# Varying a nanobody against Cas4

This site on the bacterial CRISPR-associated exonuclease Cas4 mixes nonpolar and charged side chains across several helices and loops. A binder must cover the oily surfaces without leaving the neighbouring polar groups short of partners.

Target sequence: MSDWNLDTERTPMLTPSEVLEHIYCPRFTWFMNVQQIPQHEESRFKVLKGREVHRRRATENRDYLRRKIGAVKREIEVYLASPSLHLRGIVDEVLWLKDGTMAPLDYKYTEARDQVFKTHETQVTLYGMLIEAVYKKPVQRGYVAYVRDGSQLQEVAITEAAKQEMRCLVEQIFAIIRTGRLPARASSRLRCEDCCYKNICV

Starting nanobody: EVQLVESGGGVVQPGGSLRLSCAASGFDYIRPYMAWYRQAAGIERELIASIFLLLSTSYVDSVKGRFTISRDNSENTMYLQMNSLRAEDTGLYYCARLDPFDESTYYWGQGTLVTVSS

Predicted starting complex, target first:
Amino acid sequence: MSDWNLDTERTPMLTPSEVLEHIYCPRFTWFMNVQQIPQHEESRFKVLKGREVHRRRATENRDYLRRKIGAVKREIEVYLASPSLHLRGIVDEVLWLKDGTMAPLDYKYTEARDQVFKTHETQVTLYGMLIEAVYKKPVQRGYVAYVRDGSQLQEVAITEAAKQEMRCLVEQIFAIIRTGRLPARASSRLRCEDCCYKNICV
Amino acid sequence: EVQLVESGGGVVQPGGSLRLSCAASGFDYIRPYMAWYRQAAGIERELIASIFLLLSTSYVDSVKGRFTISRDNSENTMYLQMNSLRAEDTGLYYCARLDPFDESTYYWGQGTLVTVSS
């Protein structure tokens, strides 16, 4: 059961959301890409949390956060794609830092946190890899701004080990697409009961 | 279903070492976020080490430099290498599978006892 042609001209590029869907449950990768059964929009929102609805307030915070970080230049809502990484996405802000490195900044509508969620770390790492691939400048850190009740800026280290892990994860996703084999599910009964694929998941 | 079974606990002298194992059973393709917790008598369980995917590890300050979390996905096993053990490391050690989206616990093991005494 594999109709996929994997030549480079037709190989899809993954978004950070698609990587997170795989982390949530590898069978999302299988249903979306092998069986080509798309998610219901309502269930997709539940799985990945809602869209950031406070972008206007975040615009005012952007100037404050840029100054707090000390970025010398920024670009906003930047589309980046890298065929070699098999990744694409829209980065909320791309920052040029004083030390010659670059960094992503990503906004989250959640309450302030002392530690960054692992899924948010994953997203900024993928954005950092895209920045490196497109701009050819090193990325050693990224930023997450939690903006529900003001702004709280958190720094995420983007290490070479983290980048290597993301490349391995992308390869795992494409292994499912290439082989067409049904992978294991994430093994959360509560998550499976609310899953958009529950009626067809064996 | 998925089950987590800890092993490797025991009695050790201060300064000694132990290696704990957490074997997962049941079919699970990815274990992206797992952790070790410790419970001393009369105290709530404390998260002491976590591993996300293969390489993203975190430790509580009291064990940094002494404990190392690792895992082998080909054998569905997570490890905790504990070196330079101290009396205050005595307790019941649990492995856990965490949700990376909200940090809730999907599964707990039954625990393995570590006693550090002369």

All structures, and all verdicts on whether binding rose, fell or held, were computed rather than measured. Numbering runs sequentially along each chain, not by an antibody scheme. Every mutation was made in the nanobody, whose starting version served as the first lead.

## Trial 1: Glycine in place of Asp28 and Ser56

Asp28 (CDR1) grazed target Ala184 and Ser187, while Ser56 (CDR2) brushed target Lys118 and Glu121. Predicted affinity decreased sharply. No reliable complex emerged, perhaps because two glycines loosened the loops.

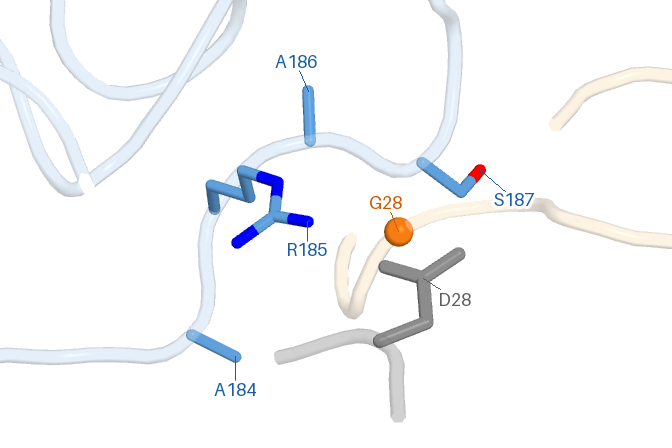
Glycine (orange) in place of Asp28 (gray), with target residues Ala184 to Ser187 (blue). Dashes in these pictures mark polar contacts in a single prediction; the text counts only contacts that most of the models share.

## Trial 2: Arginine in place of Asp28

Asp28, beside target Ala184 and Ser187, now changed alone. Predicted binding was far weaker, with no dependable placement. Charge reversal near target Arg185 may have hurt, or aspartate may have supported the loop's shape.

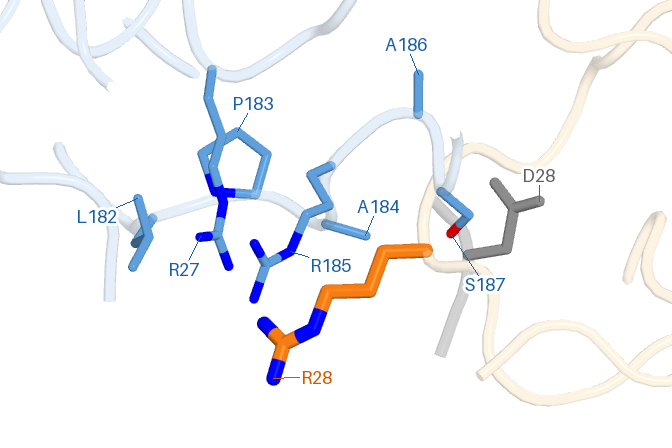
Arginine in place of Asp28, overlaid on the lead's pose near target Arg27 and Arg185.

## Trial 3: Leucine in place of Phe27 and Ile30, threonine in place of Leu55

In CDR1, Phe27 skimmed target Ala184 and Ser187, and Ile30 rested against target His22 and Pro26. Leu55 (CDR2) contacted target Ala161. Predicted affinity increased, and this variant became the current lead.

Neither new leucine held a steady contact. Thr55 still met Ala161 and added backbone and side-chain hydrogen bonds to target Glu165, although binder Leu54 stopped packing there. Pairing a hydroxyl with a carboxylate plausibly helped, but the three mutations were not separated.

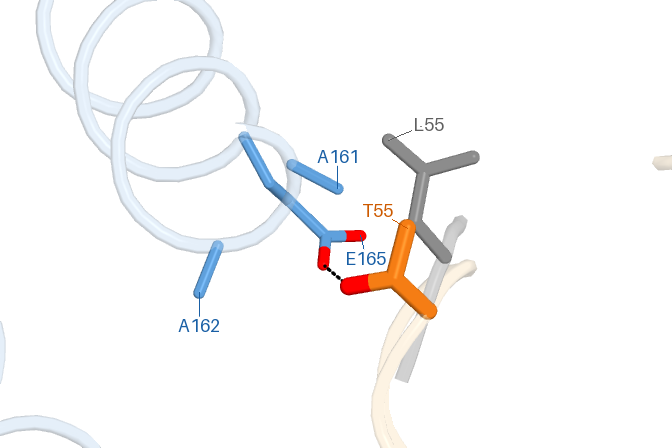
Threonine in place of Leu55, with target Ala161, Ala162 and Glu165.

## Trial 4: Glycine in place of Pro100, leucine in place of Phe101

In CDR3, Pro100 lightly touched target Ile23, Lys118 and Thr119. Phe101 nestled among target Leu20, Ile23, Tyr24, Phe45, Val47 and Thr119. The pair was expected to reduce affinity greatly. The nanobody could not be placed confidently, possibly because it lost both loop rigidity and aromatic bulk.

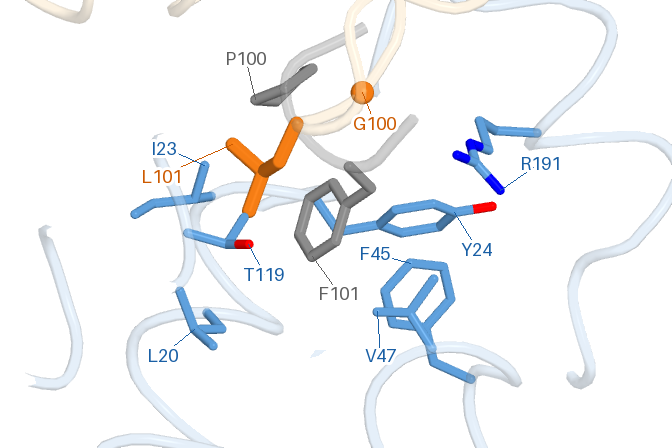
Glycine and leucine in place of Pro100 and Phe101, overlaid on the lead's pose near target Tyr24 and Phe45.

## Trial 5: Asparagine in place of Arg31

Arg31 (CDR1) had no persistent target contact. Predicted binding was stronger, and the mutation was carried forward. Asn31 also lacked a steady partner, so contacts did not explain the gain.

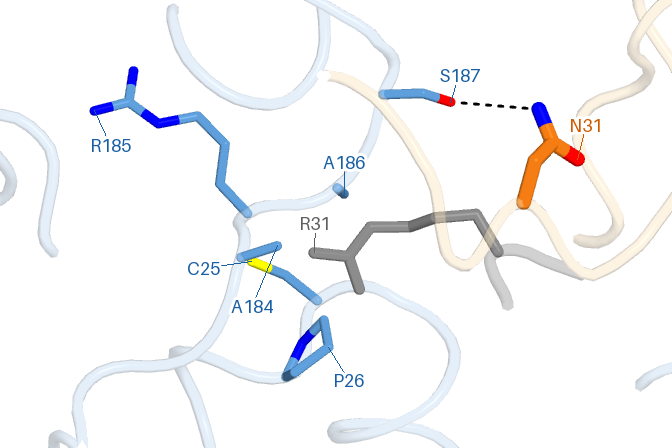
Asparagine in place of Arg31, with target Pro26 and Arg185.

## Trial 6: Glutamine in place of Asn31, tryptophan in place of Thr55

Asn31 had no stable contact, whereas Thr55 touched target Ala161 and hydrogen-bonded to target Glu165. Predicted affinity decreased. Trp55 lay against target Glu121, Ala162 and Glu165, but the hydrogen bonds from binder positions 54 and 55 vanished. The new packing probably did not repay their loss.

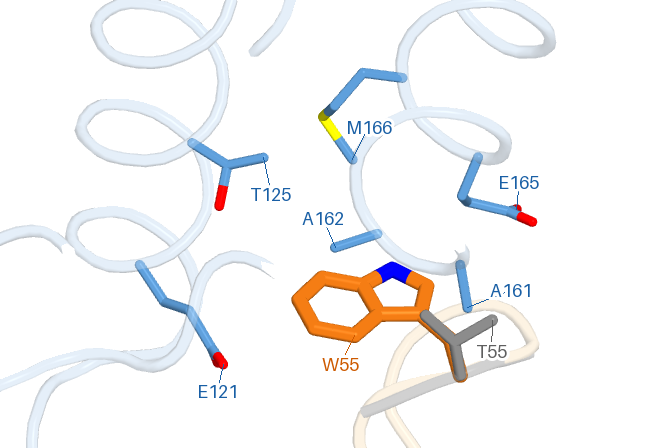
Tryptophan in place of Thr55, with target Glu121, Ala162 and Glu165.

## Trial 7: Isoleucine in place of Pro32, tryptophan in place of Ser56

Pro32 (CDR1) grazed target Ile23, and in the current lead Ser56 hydrogen-bonded to target Lys118 and Glu121. The mutations were expected to enhance affinity, and both were kept.

Ile32 remained peripheral, while Trp56 spread across target Lys118, Glu121, Thr122, Ala162 and Met166. Its broad ring, bridging two helices, was the likelier contributor. Binder Pro100 also gained packing against target Lys118 and a backbone hydrogen bond with target Thr119. Binder Glu103 traded its salt bridge with target Arg113 for a hydrogen bond to the Lys118 backbone.

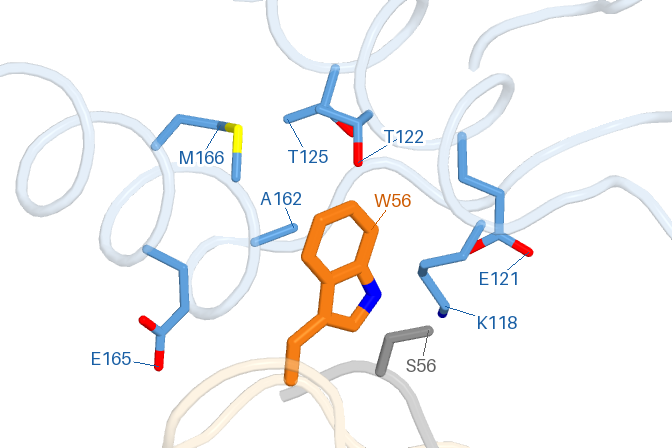
Tryptophan in place of Ser56, with target Lys118, Thr122 and Met166.

## Trial 8: Serine in place of Asp99, arginine in place of Tyr106

Both CDR3 residues engaged target Arg191, Asp99 through a salt bridge and Tyr106 through a hydrogen bond. Tyr106 also leaned on target Ser188. Predicted binding was much weaker. Neither replacement held a target contact, and removing an acid while adding a cation probably suited this basic patch poorly.

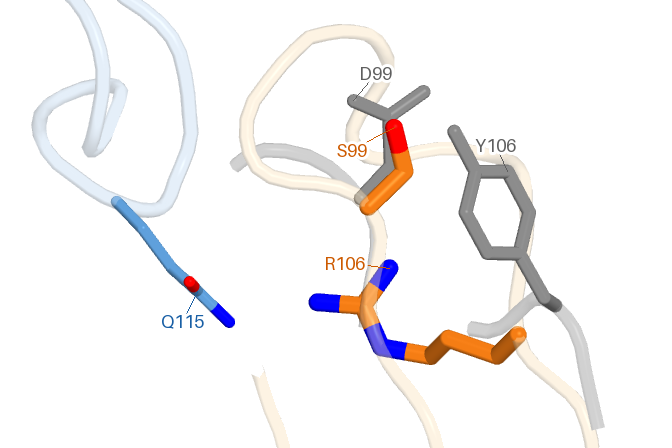
Serine and arginine in place of Asp99 and Tyr106, with target Gln115 and the lead overlaid on the new pose.

## Trial 9: Tryptophan in place of Ile32, leucine in place of Phe101, asparagine in place of Tyr107

Ile32 brushed target Ile23, Phe101 filled its nonpolar pocket, and Tyr107 (CDR3) had no steady partner. Predicted affinity decreased steeply. The nanobody shifted, Leu101 retained only target Tyr24, and neither Trp32 nor Asn107 engaged. Poorer pocket filling likely contributed.

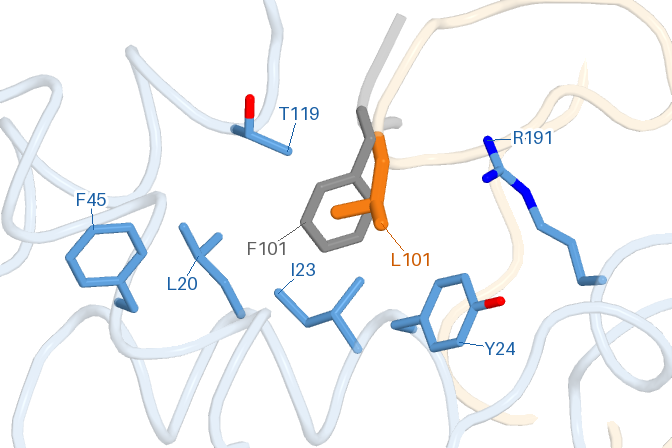
Leucine in place of Phe101, with target Leu20, Ile23, Tyr24 and Phe45.

## Trial 10: Serine in place of Trp56 and Glu103

Trp56 spanned two target helices, while Glu103 (CDR3) contacted target Phe117 and the Lys118 backbone. Predicted binding was weaker. Ser56 hydrogen-bonded to target Lys118, and Ser103 scarcely reached Phe117. The small side chains presumably buried too little surface.

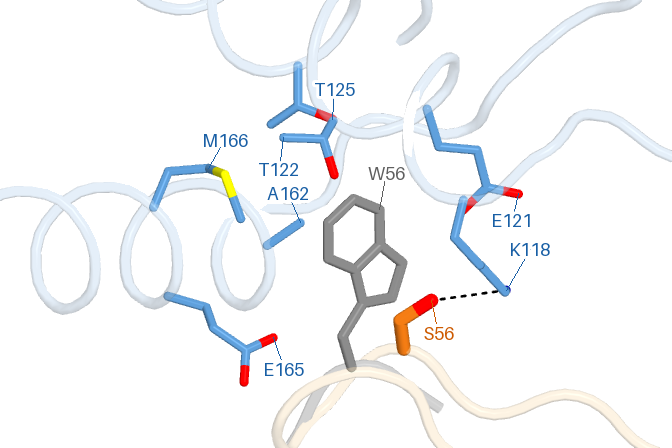
Serine in place of Trp56, with target Lys118, Glu121 and Met166.

## Trial 11: Phenylalanine in place of Asp99, leucine in place of Asp102

Asp99 paired with target Arg191, and Asp102 (CDR3) skimmed target Phe117. A large decrease in predicted affinity followed. No trustworthy complex was obtained, plausibly because nonpolar groups could not balance the arginine's charge.

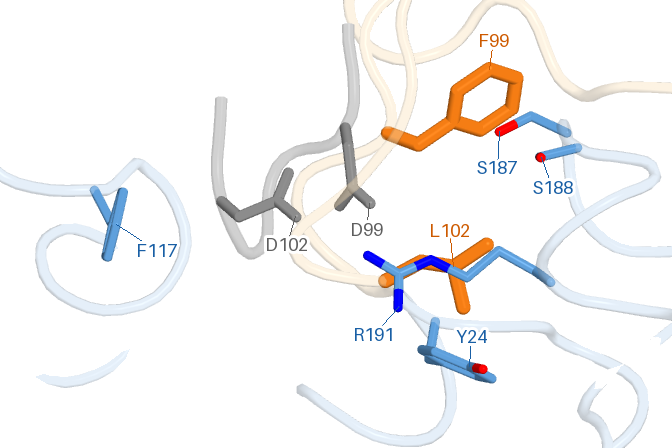
Phenylalanine and leucine in place of Asp99 and Asp102, overlaid on the lead's pose near target Phe117 and Arg191.

## Trial 12: Isoleucine in place of Leu30, serine in place of Trp56 and Glu103

Leu30 by now rested on target Pro26 and Ala186, while Trp56 and Glu103 held their contacts around target Lys118. Predicted binding was far weaker. Ile30 kept only Ala186, Ser56 hydrogen-bonded to target Lys118 and Glu121, and Ser103 grazed target Phe117. The loss exceeded that from the serines alone, suggesting that leucine fitted position 30 better than β-branched isoleucine.

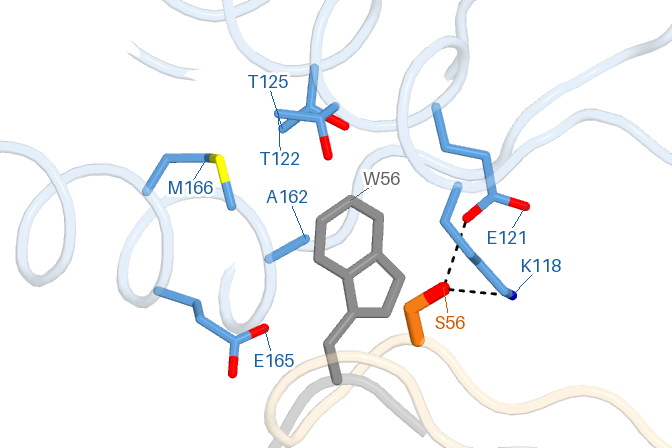
Serine in place of Trp56, with target Lys118, Glu121 and Thr122.

## Trial 13: Isoleucine in place of Phe52, asparagine in place of Leu53, lysine in place of Leu54

In CDR2, Phe52 met target Ile23 and Lys118, Leu53 met target Glu165 and Leu169, and the Leu54 backbone hydrogen-bonded to Glu165. The combination was expected to reduce affinity severely. No convincing placement remained, perhaps because this nonpolar stretch had become too polar.

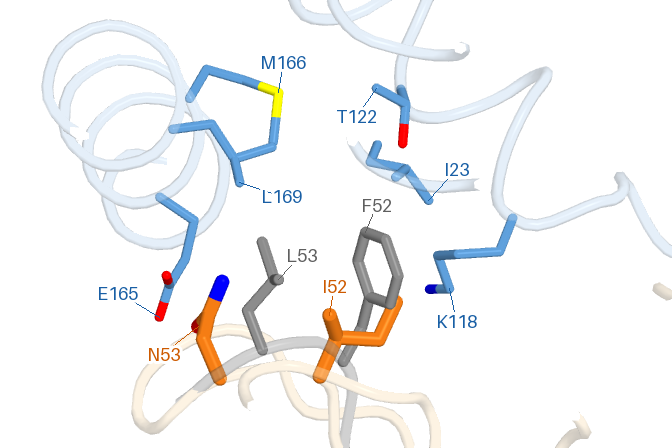
Isoleucine and asparagine in place of Phe52 and Leu53, overlaid on the lead's pose near target Ile23 and Leu169.

## Trial 14: Isoleucine in place of Phe101

Phe101 contacted target Leu20, Ile23, Tyr24, Phe45 and Thr119. Predicted affinity decreased. Ile101 reached only Tyr24, and binder Pro100 lost its hold on target Lys118 and Thr119. This single mutation suggested that the ring both filled the pocket and seated the adjacent backbone.

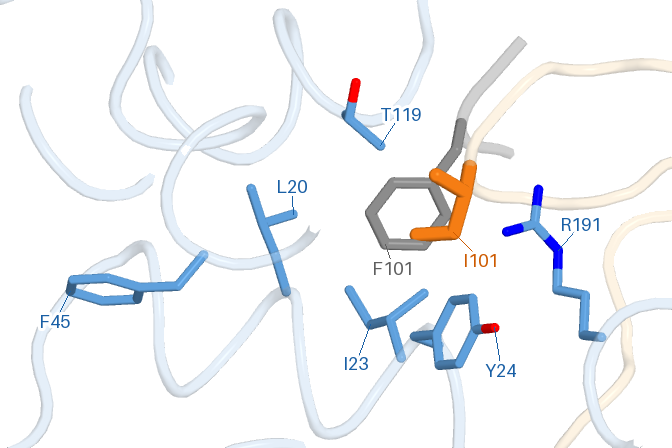
Isoleucine in place of Phe101, with target Tyr24, Phe45 and Thr119.

## Trial 15: Glutamate in place of Arg97, leucine in place of Phe101, threonine in place of Tyr106

Arg97 (CDR3) had no lasting contact, Phe101 occupied the pocket, and Tyr106 engaged target Ser188 and Arg191. Predicted binding was weaker. Glu97 brushed target Ser187 and Ser188, Leu101 kept target Tyr24 and Phe45, and Thr106 met target Leu190. These contacts apparently could not replace those of the two rings.

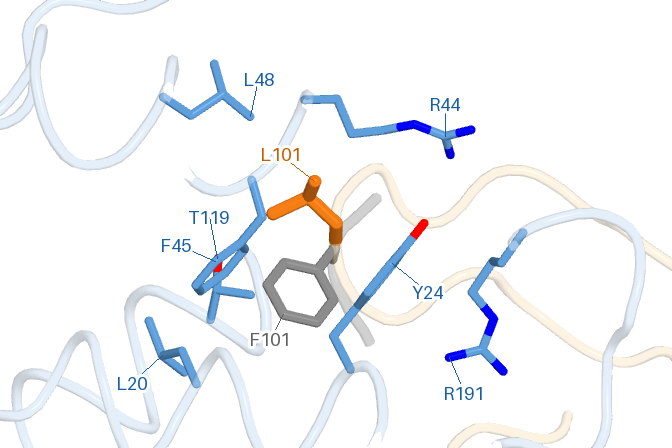
Leucine in place of Phe101, with target Tyr24, Phe45 and Arg191.

## The resulting nanobody

The best design came from trial 7 and had far stronger predicted binding than the start. It carried Leu27, Leu30, Asn31, Ile32, Thr55 and Trp56, and its interface was modelled with confidence.

Final sequence: EVQLVESGGGVVQPGGSLRLSCAASGLDYLNIYMAWYRQAAGIERELIASIFLLTWTSYVDSVKGRFTISRDNSENTMYLQMNSLRAEDTGLYYCARLDPFDESTYYWGQGTLVTVSS

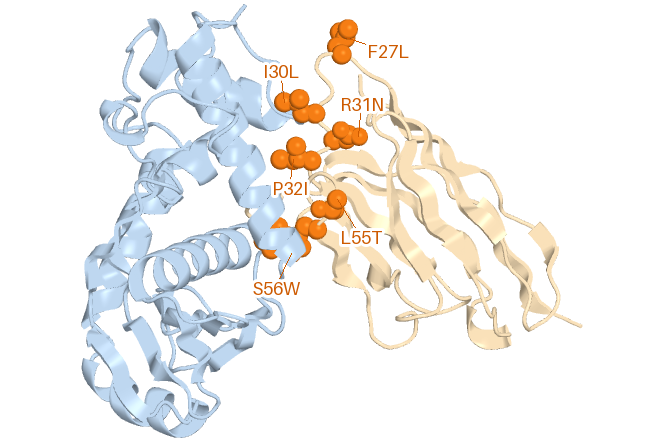
The final complex, with Cas4 pale blue, the nanobody pale orange and its mutated side chains as orange spheres.

The predictions favored two aromatic anchors: phenylalanine at binder position 101, in the pocket around target Tyr24, and tryptophan at 56, between the helices bearing target Lys118 and Met166. Around them, they favored a small hydrogen-bond donor at 55 for target Glu165, an acid at 99 and tyrosine at 106 for target Arg191, leucine at 30, proline at 100, glutamate at 103 and nonpolar residues at 52 and 53. Most of these preferences rested on combined mutations.

They disfavored shrinking either anchor, putting bulk at 55, stripping acids from CDR3, making positions 53 and 54 polar, and placing arginine at 28 or 31.